# Minibinder swaps against calcium and integrin-binding family member 2

Target sequence: VMLHGRYHEMAPNVVPMDYTKDPDVKLPMQLIINMPELKENPFKERIVESFSEDGEGSLSFNDFVDMFSVLSEMAPRELKAIYAFKIYDFNTDNFICKADLEKTLNKLTREELTAEEITLVCEKVIEEADMDGDGKLGFADFENMISKAPDFLSTFHIRI

Starting binder: MDEKIEELIREVEEYVREVEESGGEVESPAWRVFVLLHRLNHYLRKDERLRRRLIRMLIRSLIRYLRRR

All structures and binding effects here were computed rather than measured.

## Trial 1: N41Y and L66W

Given N41Y and L66W in the binder, predicted binding stayed level, and the starting design remained the reference. On helix 2, Y41 kept asparagine's hydrogen bond to target R110 but traded a bond to the backbone of target L108 for one to target E40. On helix 3, W66 lay against target L120 and K124, as leucine had, so its extra bulk found no new partner.

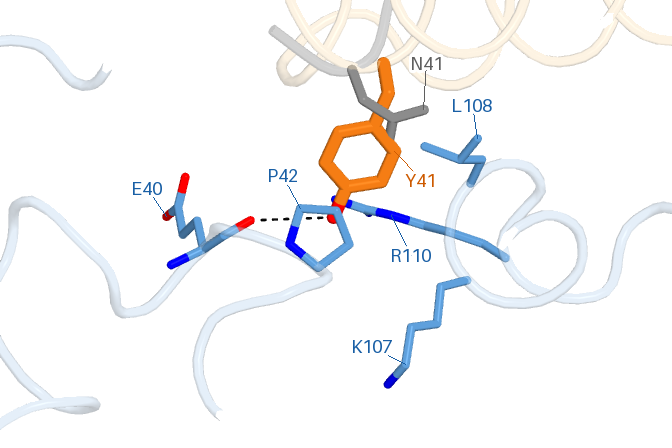
N41Y beside target E40, P42, L108 and R110, with the old side chain gray, the new one orange and target residues blue. Here and below, any dashes link polar atoms that lie close in one sampled model; a bond that most other predictions lack is treated as absent in the text.

## Trial 2: A30R and V35I

For the A30R and V35I variant, the modelled interface bound worse. On helix 2, R30 added a salt bridge to target E128, while I35 retained valine's contacts with target A149 and F152. The contacts did not explain the decline, though arginine may have been crowded beside target K124 and V125.

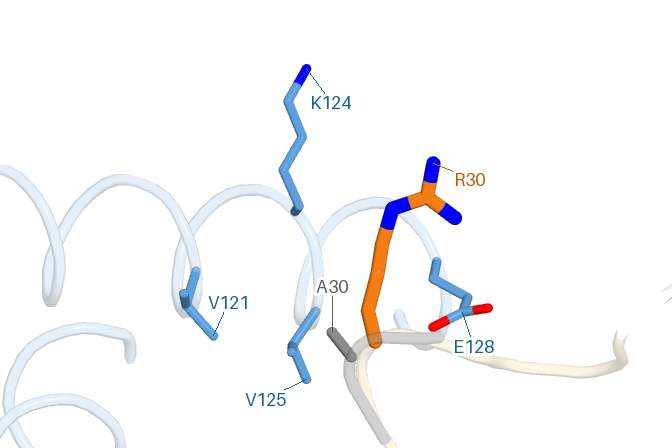
A30R with target K124, V125 and E128.

## Trial 3: S28I and I63Y

The S28I and I63Y swaps seemed to hurt predicted binding. Loop position 28 only grazed the target with either residue. On helix 3, Y63 added a hydrogen bond to target E116. However, binder W31 lost its bond to the backbone of target M145, and binder A30 left target V125, which may have outweighed the gain.

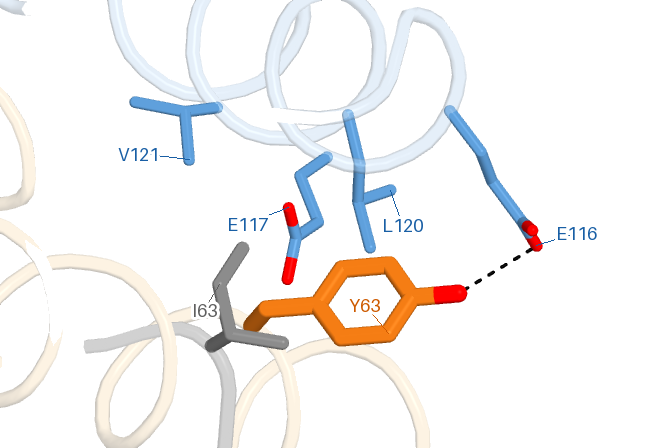
I63Y with target E116, E117 and L120.

## Trial 4: P29H and L62Y

The P29H and L62Y variant underperformed the reference in predicted binding. On helix 2, H29 exchanged proline's packing against target K124 for a backbone hydrogen bond to target E128. Y62 met target V121, as leucine had, but neighboring binder I63 lost target L120, perhaps because the larger ring disturbed helix 3's fit.

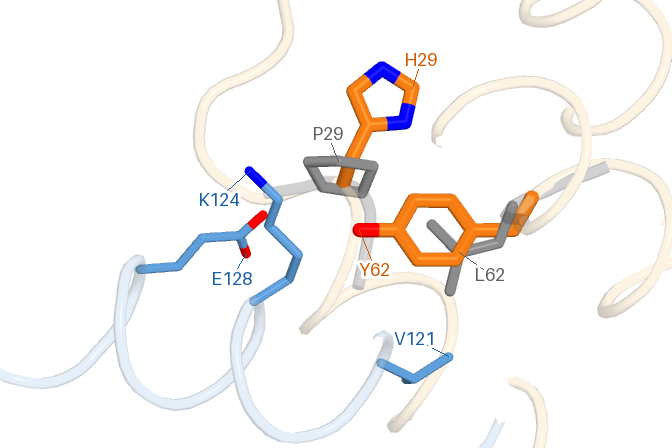
L62Y and P29H with target V121, K124 and E128.

## Trial 5: H38R and H42Y

H38R with H42Y did not appreciably move predicted binding. On helix 2, R38 hydrogen-bonded to target Y88 and T155 but lost histidine's packing against target Y88, T155 and F156. Y42 gave up a bond to the backbone of target T155 and reached target R159. Gains and losses may have cancelled.

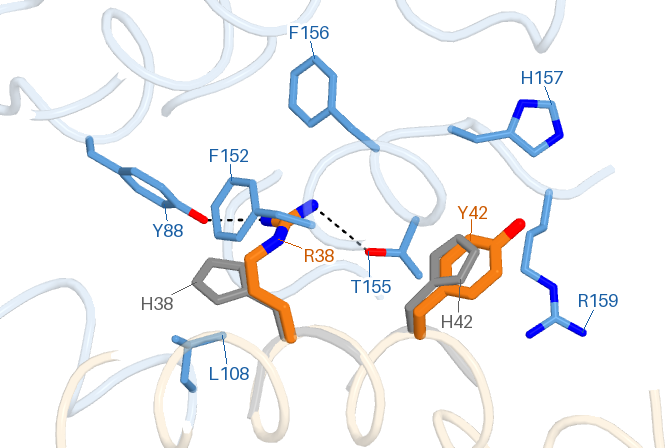
H38R and H42Y with target Y88, F152, T155, F156 and R159.

## Trial 6: S28K and R52H

With S28K and R52H, computed binding held steady. Unlike serine, K28 packed against target E128 and M145 and bonded to the former's backbone, but it brought positive charge near target K148. On helix 3, H52 still touched target E112 without arginine's salt bridge. Better packing plausibly offset poorer charge pairing.

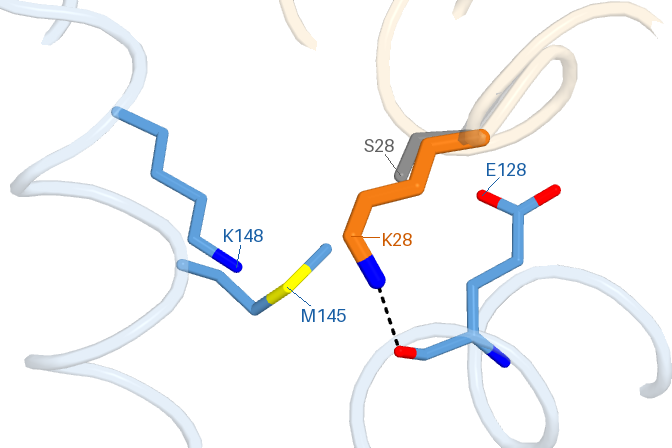
S28K with target E128, M145 and K148.

## Trial 7: P29S and R51F

For the P29S and R51F variant, the interface was predicted to bind better, and this design became the reference. Proline had rested against target K124, whereas S29 hydrogen-bonded to target E128 through both backbone and side chain. Serine suits a helix start facing a carboxylate, since it offers the amide hydrogen and hydroxyl that proline lacks.

On helix 3, F51 replaced a likely repulsion from target R110 with packing against it. Binder E27 also gained a salt bridge to target K148. Neither swap was tested alone, so the credit could not be divided.

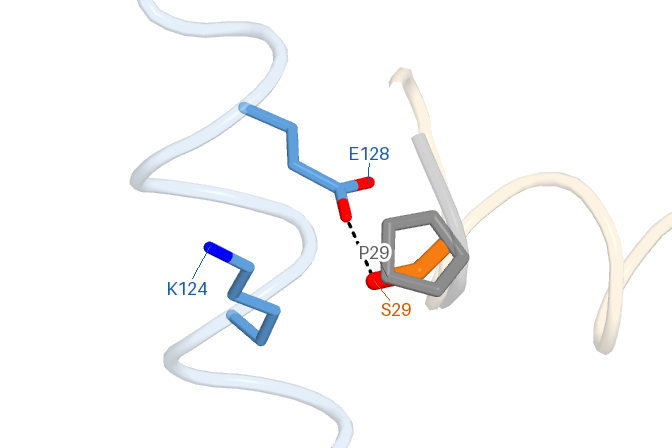
P29S with target K124 and E128.

## Trial 8: A30L and R67S

The A30L and R67S swaps appeared to weaken modelled binding. L30 added packing against target E128, but binder S29 and W31 lost their backbone bonds to it. As with A30R, a larger residue may have fitted poorly. On helix 3, S67 also gave up arginine's salt bridge to target E116.

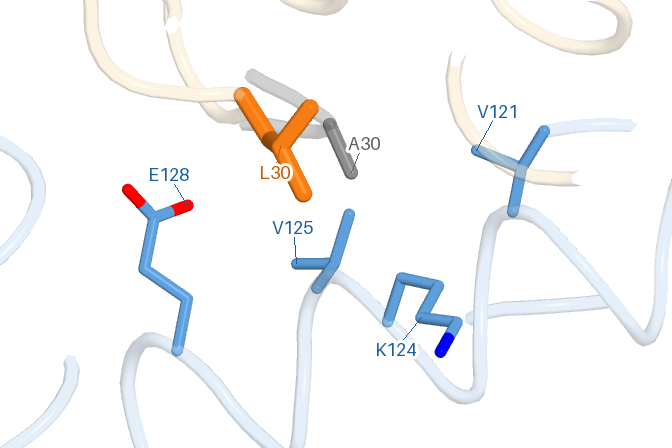
A30L with target K124, V125 and E128.

## Trial 9: E27V and F51Y

The E27V and F51Y variant fell far below the reference in predicted binding. In the loop, V27 could not replace glutamate's salt bridge to target K148 and made no lasting contact. Y51 stayed against target R110 and added a bond to the backbone of target L108, but binder F34 lost target Y88 and L108. The missing charge pair and looser core could both have contributed.

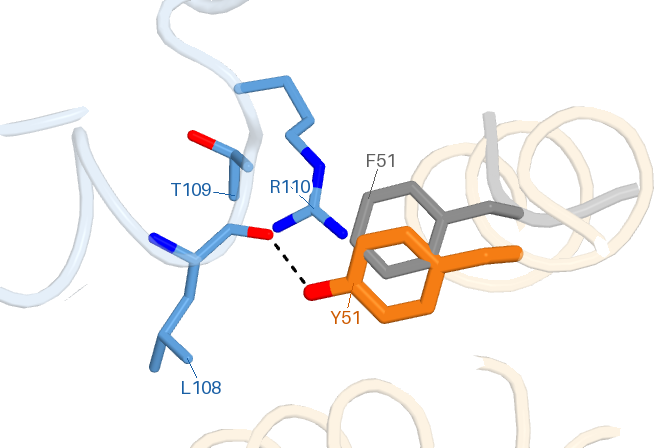
F51Y with target L108, T109 and R110.

## Trial 10: E27W and W31M

E27W with W31M impaired predicted binding. W27 traded the salt bridge to target K148 for broad packing and a bond to the backbone of target M145. On helix 2, M31 stayed against target M145 and F152 but lost tryptophan's hydrogen bonds, and binder S29 let go of target E128. Added nonpolar surface apparently did not replace these polar links.

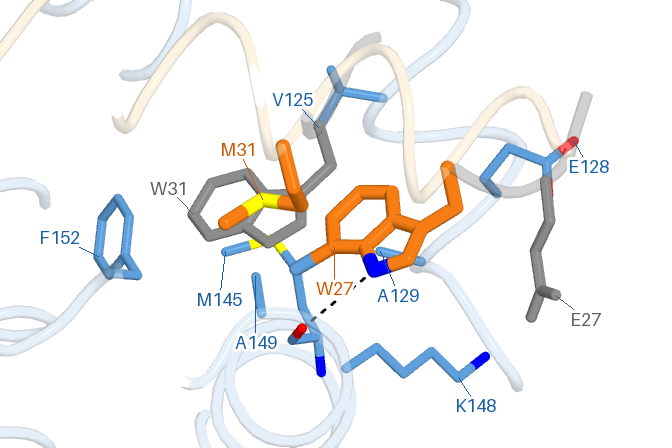
W31M and E27W with target E128, M145, K148 and F152.

## Trial 11: W31Y and H38P

Given W31Y and H38P, computed binding dropped. Y31 lost tryptophan's bond to the backbone of target M145 and its contact with target F152. P38 gave up histidine's bond to target Y88 and its packing against target F43, Y88 and F156. A mid-helix proline may also have distorted helix 2.

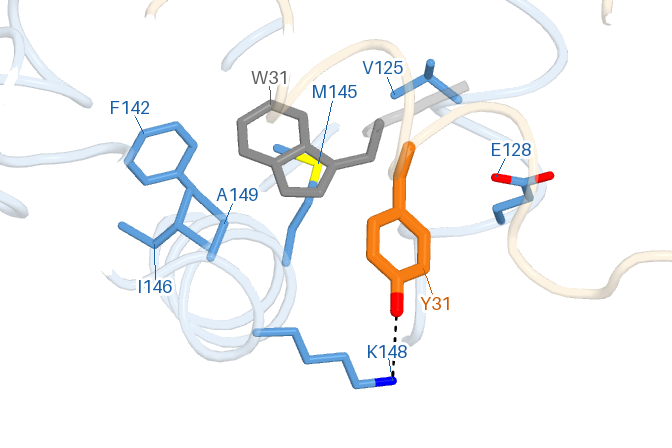
W31Y with target E128, M145 and K148.

## Trial 12: S28L and W31F

For the S28L and W31F variant, the modelled interface bound less well. L28, like serine, only brushed the target. F31 packed against target M145, I146, A149 and F152 but made none of tryptophan's hydrogen bonds. Binder E27 and S29 also lost their polar links to target K148 and E128, a possible source of the decline.

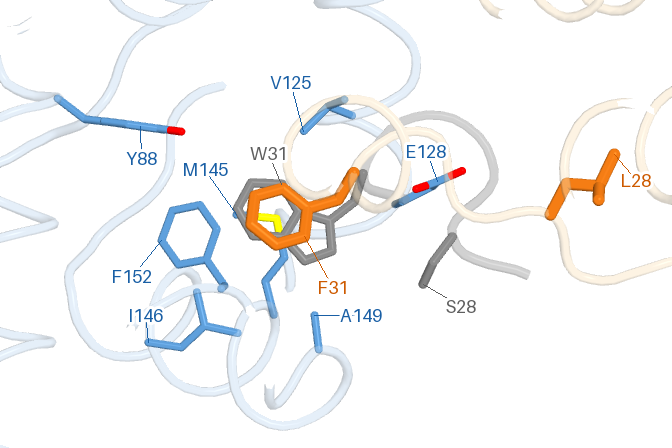
W31F and S28L with target E128, M145, I146, A149 and F152.

## Trial 13: I63M and L66T

The I63M and L66T swaps seemed to lower predicted binding. M63 kept isoleucine's contacts with target E117 and L120. The smaller, polar T66 no longer rested against target K124, suggesting that this position needed more nonpolar bulk. Binder E27 again lost its salt bridge.

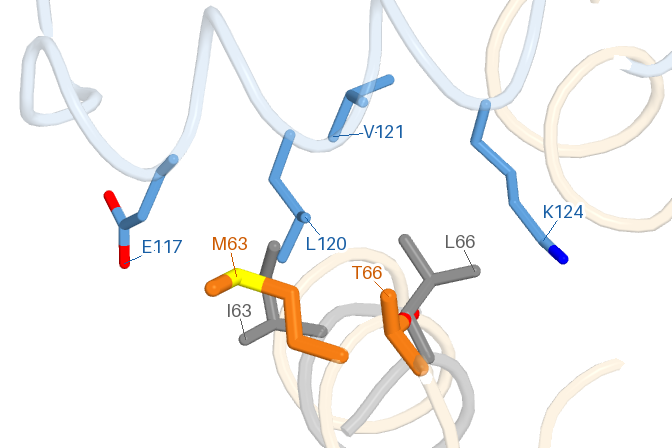
I63M and L66T with target E117, L120 and K124.

## Trial 14: H42R and L66I

The H42R and L66I variant outperformed the reference in predicted binding and replaced it. Histidine had packed against target T155, whereas R42 lay against target H157 and hydrogen-bonded to the backbone of target S154 and H157. Arginine's long reach and hydrogen-bond donors suit exposed backbone carbonyls. I66 preserved leucine's contact with target K124. The new bonds offered a plausible explanation, though neither swap was isolated.

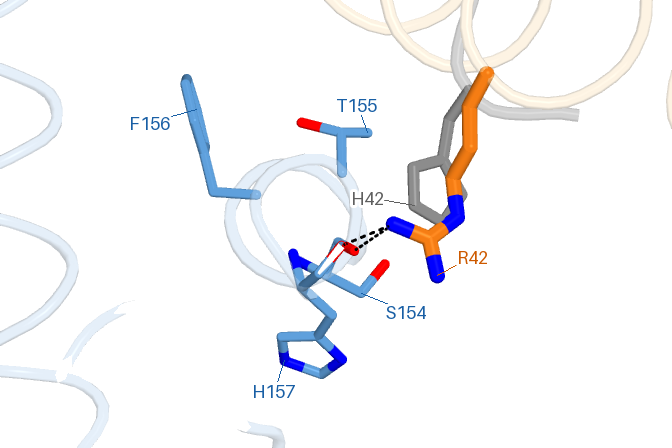
H42R with target S154, T155 and H157.

## Trial 15: V26A and F51A

V26A with F51A sharply impaired predicted binding. In the loop, valine had only skimmed target E128, and A26 made no stable contact. A51 was too short to cover target R110 as phenylalanine had, and binder E27 lost hold of target K148. Either loss may have mattered.

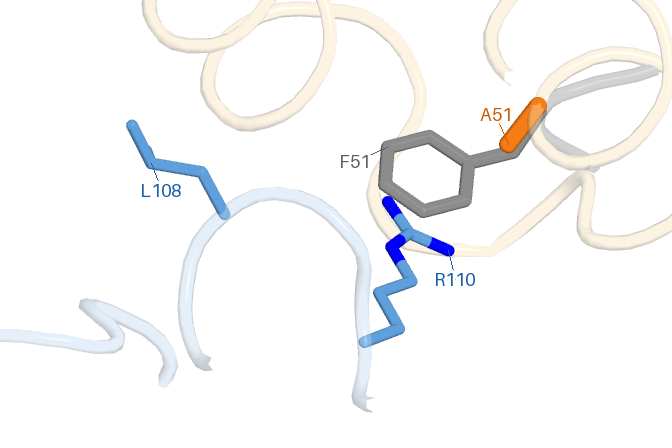
F51A with target L108 and R110.

## Trial 16: W31F and R39K

Given W31F and R39K, predicted binding stayed about level, and the reference was kept. F31 again lost tryptophan's hydrogen bonds while gaining target I146 and A149. On helix 2, K39 maintained arginine's salt bridge to target D151. Unlike in trial 12, binder E27 and S29 kept their links, suggesting that phenylalanine was tolerable while those held.

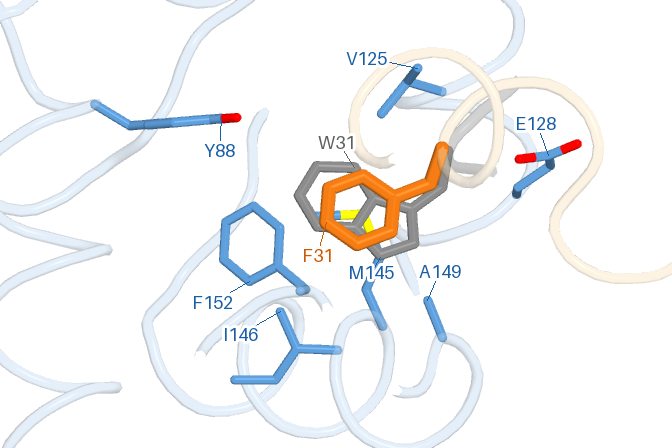
W31F with target M145, I146, A149 and F152.

## The final design

The best design came from trial 14 and carried P29S, H42R, R51F and L66I. It was predicted to bind far better than the starting design, with a confidently modelled interface.

Final binder: MDEKIEELIREVEEYVREVEESGGEVESSAWRVFVLLHRLNRYLRKDERLFRRLIRMLIRSLIRYIRRR

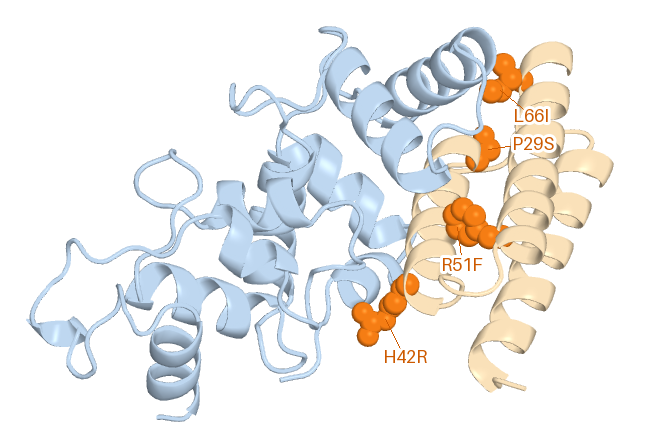
The final complex, with the target pale blue, the binder pale orange and side chains that differ from the start as orange spheres.

## What the target wants

The predictions favored a nonpolar and aromatic core on helix 2. Binder W31, F34, V35, L37 and H38 covered the surface around target Y88, L108, M145 and F152. On helix 3, aliphatic residues at binder 55, 59, 62, 63 and 66 followed the target from T109 to K124.

Around that core, the favored binder had glutamate at 27 for target K148, serine at 29 for target E128 and a positive residue at 39 for target D151. It also had arginine at 42 for the target backbone near H157 and phenylalanine at 51 against target R110. Every variant that lost the E27 salt bridge, once it had formed, was predicted to bind worse.

Because swaps came in pairs, the cautions remained inferences. The predictions disfavored enlarging binder A30, removing the charge at 27, proline at 38, tyrosine or alanine at 51, tyrosine at 62 or 63, and threonine at 66.